The starting design was an antibody Fv modelled against a carrier domain-containing protein from Amycolatopsis. Every structure and outcome here came from prediction, and nothing was measured.

Target: MRDFEIHALIKQLLLADNASVAELEVDGATSLATGGLELTSLELIRLLVGLEESLDIELDDEMIMNSHFGTVDDVVELVGRGLANSGRELSTTSSS

Starting design: VH: QVQLQQSGTELMRPGASVKISCKAFGYTFTDFLINWMKQRPGQGLDWIGYIVPQFGKATNNRKFKGKATLTVDRSSSTAYMELSSLTSEDSAVYYCARNREGEIELEYWGQGTLVTVSA VL: DIVLTQSPTYLAVSLGQRATISCRASESLDGSFGSFLHWYQQKPGQPPKLLIYRASNLQSGIPARFSGSGSRTDFTLTINPVETDDVATYYCQQRGILTSTFGSGTKLEIK

Backbone model:
Amino acid sequence: MRDFEIHALIKQLLLADNASVAELEVDGATSLATGGLELTSLELIRLLVGLEESLDIELDDEMIMNSHFGTVDDVVELVGRGLANSGRELSTTSSS
Amino acid sequence: QVQLQQSGTELMRPGASVKISCKAFGYTFTDFLINWMKQRPGQGLDWIGYIVPQFGKATNNRKFKGKATLTVDRSSSTAYMELSSLTSEDSAVYYCARNREGEIELEYWGQGTLVTVSA
Amino acid sequence: DIVLTQSPTYLAVSLGQRATISCRASESLDGSFGSFLHWYQQKPGQPPKLLIYRASNLQSGIPARFSGSGSRTDFTLTINPVETDDVATYYCQQRGILTSTFGSGTKLEIK
Repeated sequence: MRDFEIHALIKQLLLADNASVAELEVDGATSLATGGLELTSLELIRLLVGLEESLDIELDDEMIMNSHFGTVDDVVELVGRGLANSGRELSTTSSS
Repeated sequence: QVQLQQSGTELMRPGASVKISCKAFGYTFTDFLINWMKQRPGQGLDWIGYIVPQFGKATNNRKFKGKATLTVDRSSSTAYMELSSLTSEDSAVYYCARNREGEIELEYWGQGTLVTVSA
Repeated sequence: DIVLTQSPTYLAVSLGQRATISCRASESLDGSFGSFLHWYQQKPGQPPKLLIYRASNLQSGIPARFSGSGSRTDFTLTINPVETDDVATYYCQQRGILTSTFGSGTKLEIK
């Protein structure tokens, strides 16, 4: 699973709660808070649960507690740990 | 307007299971969480867990894993909690509660369901 | 697990006086999305009622004589002035992203 696929999934899940997300570009540097997505606590919970359901992974309290939730990349990193726990890997696309 | 109506009192024997319900009125069921709390007589509140009705997925307090199972029926806007292998320690009032719009604090509470487990 | 310690367990206050209830958390409750500490009132035979959310925000329909303050690990619910309708048990709750716990409660009585 590539980072841009996770970004797209994040945006899709957030759209279910807030149609205004359609007007935003969502990339790894996008803030989850003020000046970016401006997620409420409920929106963050629903996003994490939605990612668990959509990707068939388990995010436990220890992974969540050890995560910093500043940007979209922080969520992607968390997803990467969840995939690794299920024996799967994130793939990154590099080009130059 | 917003209301959570819980099922009635349950008189149970040790070793049995019980399923209590929490029917939601006056709002879009899948837009909110349903939390469950336990309160033994004369004691404080224990958070059991919550369920996300949109996904039918629950997160339980570690103390209640294997004891409480949270489910939903989206078509009837009803949340359920099943308590298994009942003991006297499970005798309590159980509450369901809905969060504030866009937030997680518990704004609307059901009236409570008394479960009594006696030998 | 986050432990919430309420003090005092039992509080008797004269009508018209100030009541102060403390809640101390074993870990900071502050995060990118604010303080996750909430206060509830519960009268006998009734479910809890939300008073204060996110440490200091007054819930709609709650009298202005209730207020909350604090951050990180130290939080306070203040009732000023205390009225007869305030006889109840008060609970703090931490509500993080994935977990929640309640304090042990503070029972308020009128002297």

Numbering runs sequentially along each chain rather than following an antibody scheme. Binder residues are labelled heavy or light, and all others belong to the target.

The Fv sat along the target helix bearing Ser41 through Glu53. Heavy Leu33, heavy Tyr50, heavy Ile104 and light Ile97 gathered around Ile45, while heavy CDR-H2 covered Val49 through Glu53. Heavy Thr30 and heavy Gln54 hydrogen-bonded to Arg46. The light chain also reached Leu39, Leu44, Asp61 and Ile64.

## Step 1: heavy 33

Heavy Leu33Tyr was strongly disfavored by the calculation. The CDR-H1 leucine had rested against target Leu42 and Ile45, and the variant could not be placed reliably. A long, rigid ring probably did not fit there.

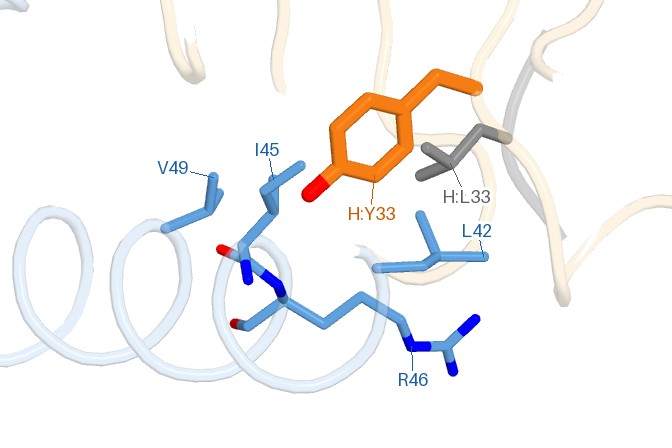
Heavy Leu33Tyr by target Leu42 and Ile45, with the old side chain gray, the new one orange and target residues blue. Throughout, dashed lines are the polar contacts of just the one model drawn; the text follows the consensus of the predictions, so the two can differ.

## Step 2: heavy 99

Heavy Asn99Leu was predicted to diminish binding sharply. This CDR-H3 asparagine only grazed target Leu42, yet the leucine variant had no dependable binding mode. The polar amide may have supported the loop's shape.

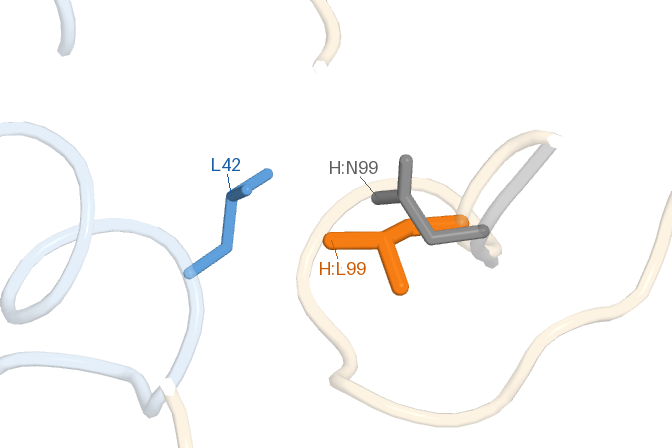
Heavy Asn99Leu, overlaid on the earlier pose, near target Leu42.

## Step 3: light 97

Light Ile97Met made little difference in silico. The flexible methionine in CDR-L3 kept target Leu44 and Ile64 but traded Ile45 for Ser41, and light Ser32 gained a hydrogen bond to the Phe69 backbone. The swap was not kept.

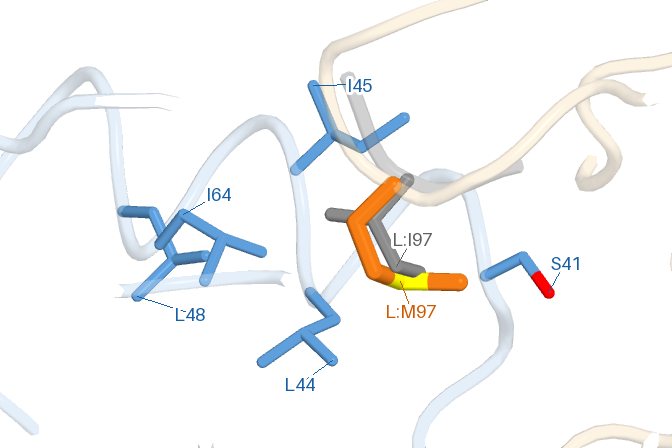
Light Ile97Met among target Ser41, Leu44, Ile45 and Ile64.

## Step 4: light 96

Light Gly96Ile was predicted to be harmless, though no improvement. Glycine had brushed target Ile45, whereas isoleucine lay against Met65, and light Thr99 gained a hydrogen bond to Asp61. CDR-L3 apparently had room here, but glycine stayed.

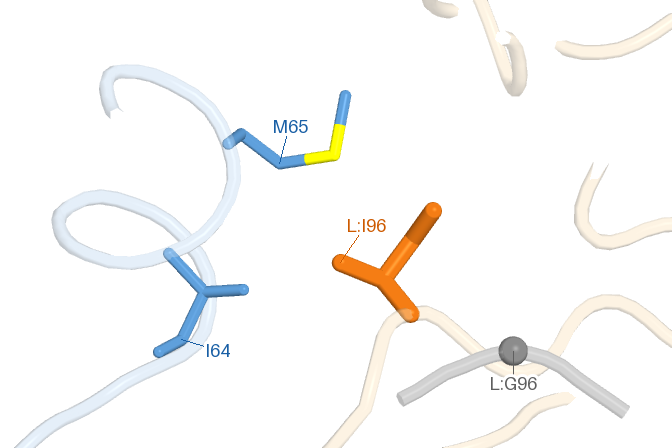
Light Gly96Ile beside target Ile64 and Met65.

## Step 5: heavy 57

With heavy Lys57Tyr, the design was expected to be a much weaker binder. Lysine had lain along target Val49 and Glu52, and tyrosine left the docking uncertain. A flexible, positive side chain likely suited this acidic end of the helix better.

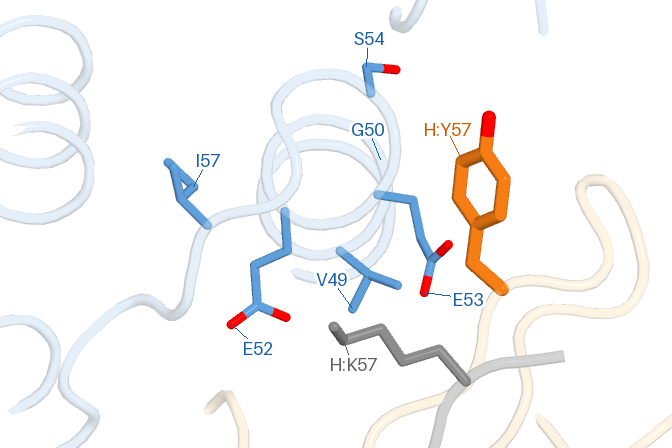
Heavy Lys57Tyr near target Val49, Glu52 and Glu53.

## Step 6: heavy 31 and 57, light 33

Heavy Asp31Trp, heavy Lys57Arg and light Phe33Val together left predicted binding about level. Arginine kept Val49, formed salt bridges with Glu52 and Glu53, and hydrogen-bonded to the target's Ile57 backbone. Valine retained Leu44 but lost Leu39, and tryptophan, like aspartate, only skimmed Leu42 and Arg46. Gains and losses may have cancelled, and none of the swaps was kept.

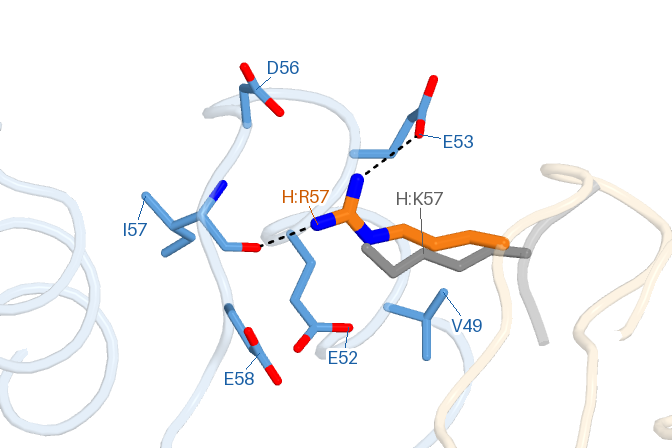
Heavy Lys57Arg with target Val49, Glu52, Glu53 and Ile57.

## Step 7: heavy 52 and 104, light 36

The combination of heavy Val52Gly, heavy Ile104Phe and light Phe36Ser underperformed badly in silico. Valine had met target Val49, isoleucine had covered Ser41 and Ile45, and phenylalanine had grazed Ser41. No trustworthy pose remained. Cavities or crowding could explain this, but no single swap could be blamed.

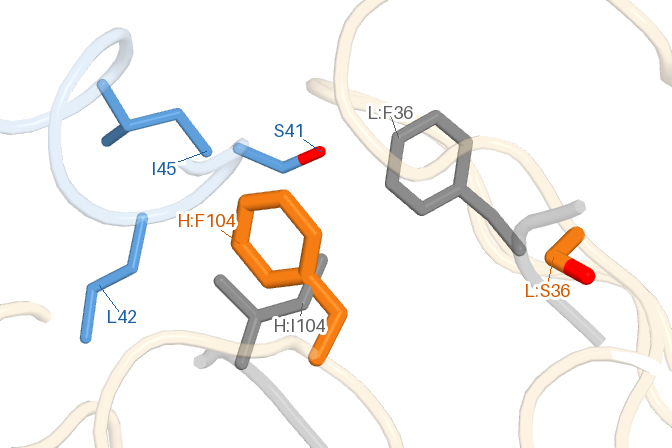
Heavy Ile104Phe and light Phe36Ser near target Ser41, Leu42 and Ile45.

## Step 8: light 32

Light Ser32Asp was predicted to boost binding and entered the working design. The CDR-L1 serine had just reached target Phe69, while aspartate made no consistent contact, and heavy Lys57 lost its packing against Glu52. These contacts did not explain the gain.

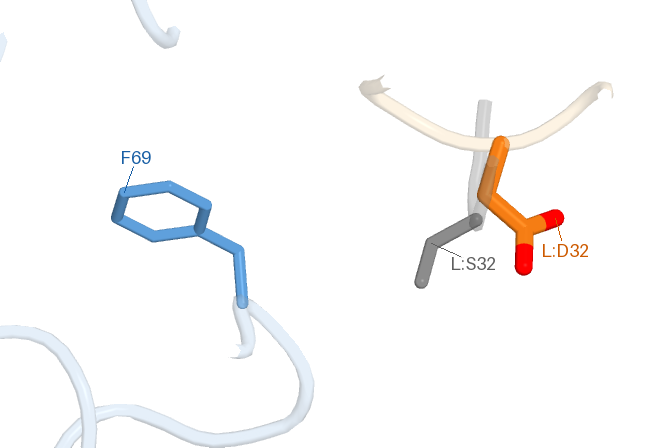
Light Ser32Asp near target Phe69.

## Step 9: light 33

The calculation was indifferent to light Phe33Met. In the working design, this CDR-L1 ring nestled among target Leu32, Leu39, Leu44 and Phe69. Methionine held only Phe69, suggesting that full coverage of the hydrophobic patch was unnecessary. Phenylalanine remained.

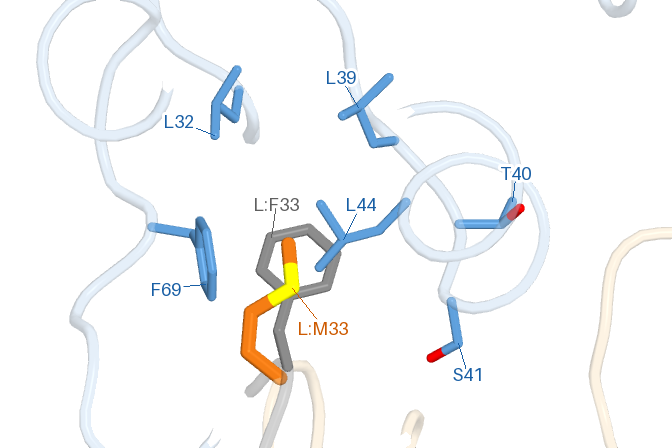
Light Phe33Met by target Leu32, Leu39, Leu44 and Phe69.

## Step 10: heavy 50

Heavy Tyr50Ser was predicted to be harmless but no help, and was set aside. This CDR-H2 position lost target Ile45, but heavy Ile104 picked it up. Heavy Phe55 shifted from Glu53 to Arg46, and light Phe33 reached Ala33. The neighbors may have compensated for the missing ring.

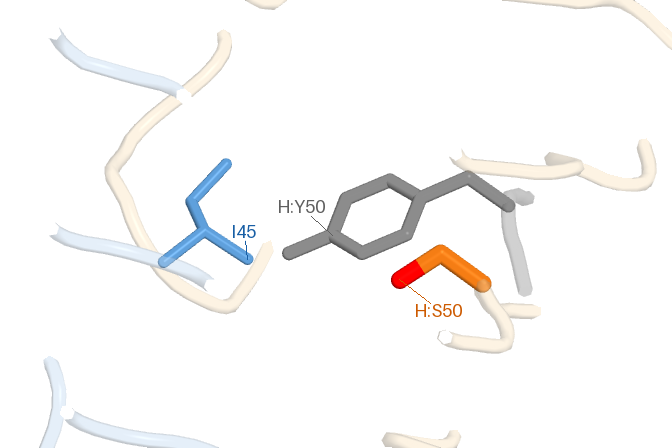
Heavy Tyr50Ser next to target Ile45.

## Step 11: light 33

Light Phe33Lys was disfavored by the calculation. Where the ring had filled the hydrophobic patch, lysine merely brushed target Glu38, Leu39 and Thr40. Since methionine had been tolerated, as had valine in a combination, charge was a likelier problem than the lost ring.

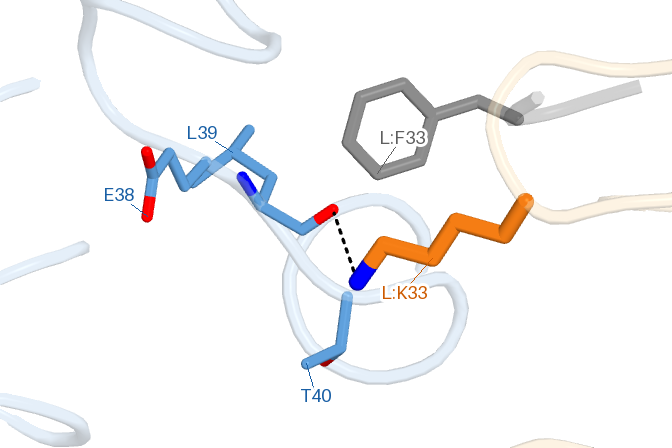
Light Phe33Lys near target Glu38, Leu39 and Thr40, with the old binder overlaid on the new pose.

## Step 12: heavy 31

Predicted binding hardly moved with heavy Asp31Glu, and the working design stood. Both acids stayed at the fringe of target Leu42 and Arg46, so the added length apparently offered little. Elsewhere, heavy Lys65 gained a salt bridge with Asp61, heavy Ile104 met Leu42, and light Ile97 met Ser41.

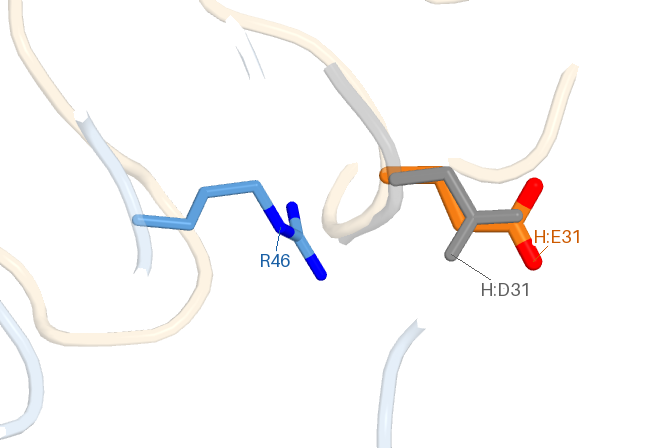
Heavy Asp31Glu beside target Arg46.

## Step 13: heavy 30 and 103, light 97

Heavy Thr30Ile, heavy Glu103Leu and light Ile97Phe were jointly predicted to be very harmful. The backbone hydrogen bond from heavy 30 to target Arg46 disappeared, as did heavy Gln54's packing on that arginine. Leucine grazed only Leu42, where glutamate had also skimmed Thr40 and Ser41. Phenylalanine added Leu48 to isoleucine's contacts. The loosened hold on Arg46 may have mattered, though the swaps were not separated.

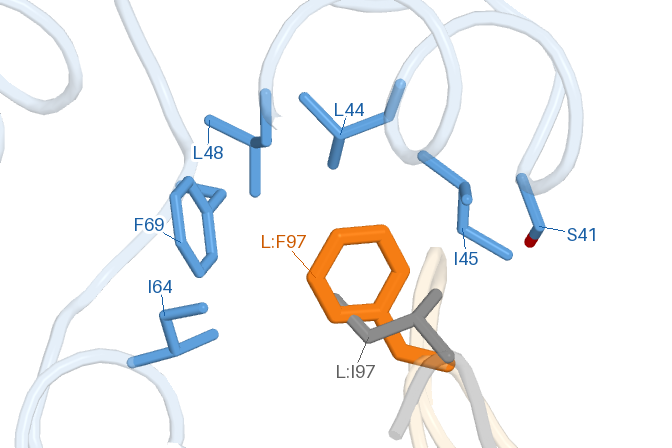
Light Ile97Phe among target Leu44, Ile45, Leu48 and Ile64.

## Step 14: heavy 50, light 97 and 98

A design carrying heavy Tyr50Val, light Ile97Thr and light Leu98Phe was expected to be a weaker binder. Valine lost target Ile45, and threonine lost Leu44. Phenylalanine kept Ile64 but left Asp61 and Met65 for Ile45, Leu48 and Val49. Heavy Gln54 again stopped packing against Arg46. Serine had been tolerated at heavy 50, which pointed tentatively to the CDR-L3 swaps.

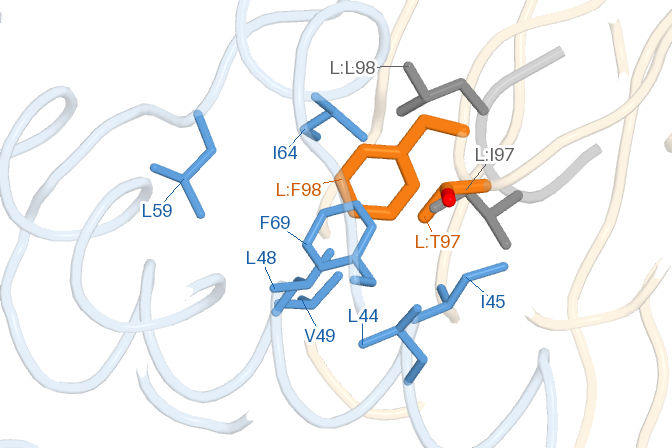
Light Ile97Thr and light Leu98Phe near target Leu44, Ile45, Leu48, Val49 and Ile64.

## Step 15: heavy 99

Heavy Asn99Phe fell far below the working design in silico. Asparagine's faint contact with target Leu42 gave way to an unresolved pose, as it had with leucine. The position seemed to need something small or polar, for reasons its contact did not reveal.

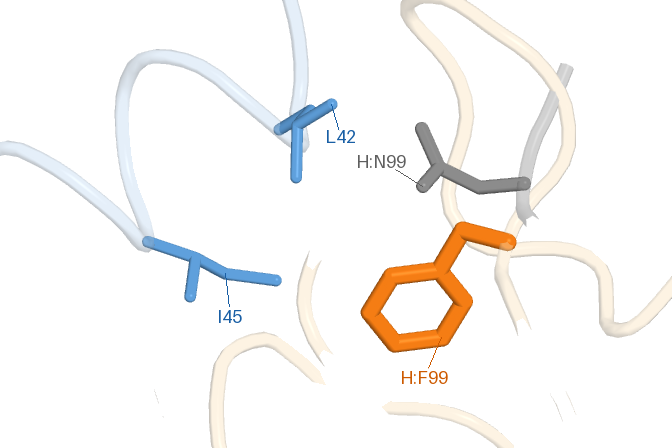
Heavy Asn99Phe near target Leu42 and Ile45.

## Step 16: heavy 102

Heavy Gly102Lys was favored by the calculation and carried forward. Lysine preserved glycine's backbone hydrogen bond to target Thr40 and added packing against it, while heavy Ile104 gained Leu42. The long side chain plausibly seated CDR-H3 more snugly. No salt bridge appeared.

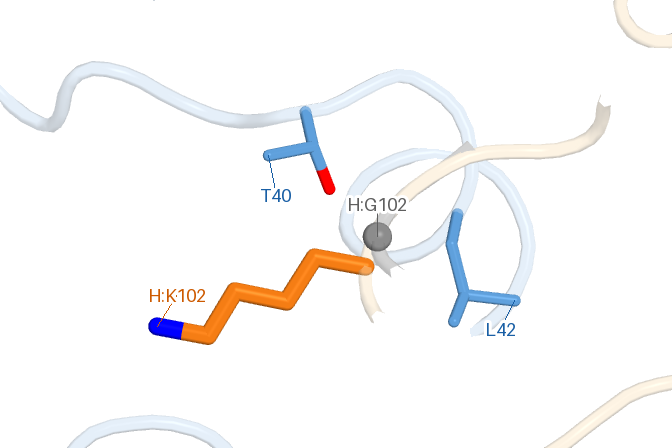
Heavy Gly102Lys by target Thr40 and Leu42.

## Step 17: heavy 31 and 55, light 95

Together, heavy Asp31Asn, heavy Phe55Tyr and light Arg95Met outperformed the working design in silico, and all were kept. Tyrosine covered target Val49, Gly50 and Glu53 as phenylalanine had, and asparagine still only grazed Leu42 and Arg46. Light 95 had no stable target contact before or after. Heavy Lys57 gained a salt bridge with Glu52, while heavy Val52 lost Val49. The bridge may have helped, but no individual swap could be credited.

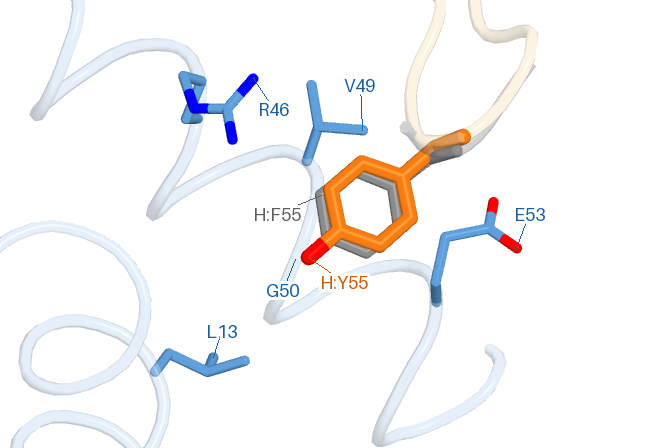
Heavy Phe55Tyr against target Val49, Gly50 and Glu53.

## The resulting design

The best design combined heavy Asp31Asn, heavy Phe55Tyr, heavy Gly102Lys, light Ser32Asp and light Arg95Met. It was expected to be a far stronger binder than the start, with a confidently modelled interface.

Final design: VH: QVQLQQSGTELMRPGASVKISCKAFGYTFTNFLINWMKQRPGQGLDWIGYIVPQYGKATNNRKFKGKATLTVDRSSSTAYMELSSLTSEDSAVYYCARNREKEIELEYWGQGTLVTVSA VL: DIVLTQSPTYLAVSLGQRATISCRASESLDGDFGSFLHWYQQKPGQPPKLLIYRASNLQSGIPARFSGSGSRTDFTLTINPVETDDVATYYCQQMGILTSTFGSGTKLEIK

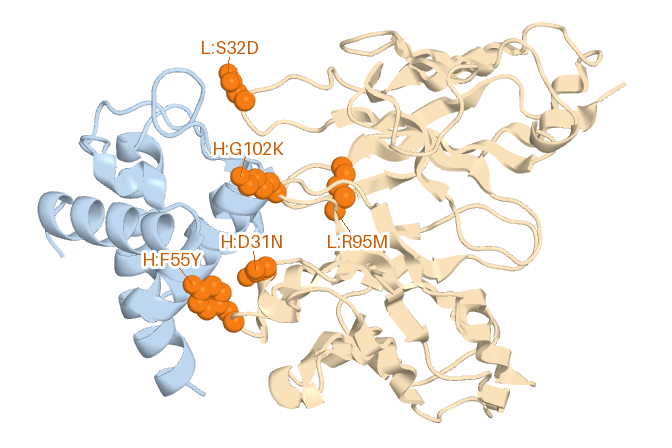
The whole final complex, with the target pale blue, the binder pale orange and side chains that differ from the start as orange spheres.

## What the target wants

The predictions favored moderately sized hydrophobic side chains around target Leu42, Leu44, Ile45 and Ile64, supplied by heavy Leu33, heavy Ile104, light Ile97 and light Leu98. Methionine also served at light 97, and heavy Tyr50 was dispensable. Light 33 suited a nonpolar residue facing the Phe69 patch, and an aromatic ring at heavy 55 lay over Val49 and Gly50.

Around that core, the favored design kept hydrogen bonds to Arg46 from heavy Thr30 and heavy Gln54, and to Thr40 from the backbone of heavy Lys102. Positive side chains at heavy 57 and heavy 65 paired with Glu52 and Asp61. Aspartate was preferred to serine at light 32 despite lacking a steady contact.

The calculations argued against tyrosine at heavy 33 or heavy 57, lysine at light 33, and hydrophobic replacements for heavy Asn99. Phenylalanine at heavy 104, light 97 or light 98 appeared only in disfavored combinations, so it remained suspect without being ruled out.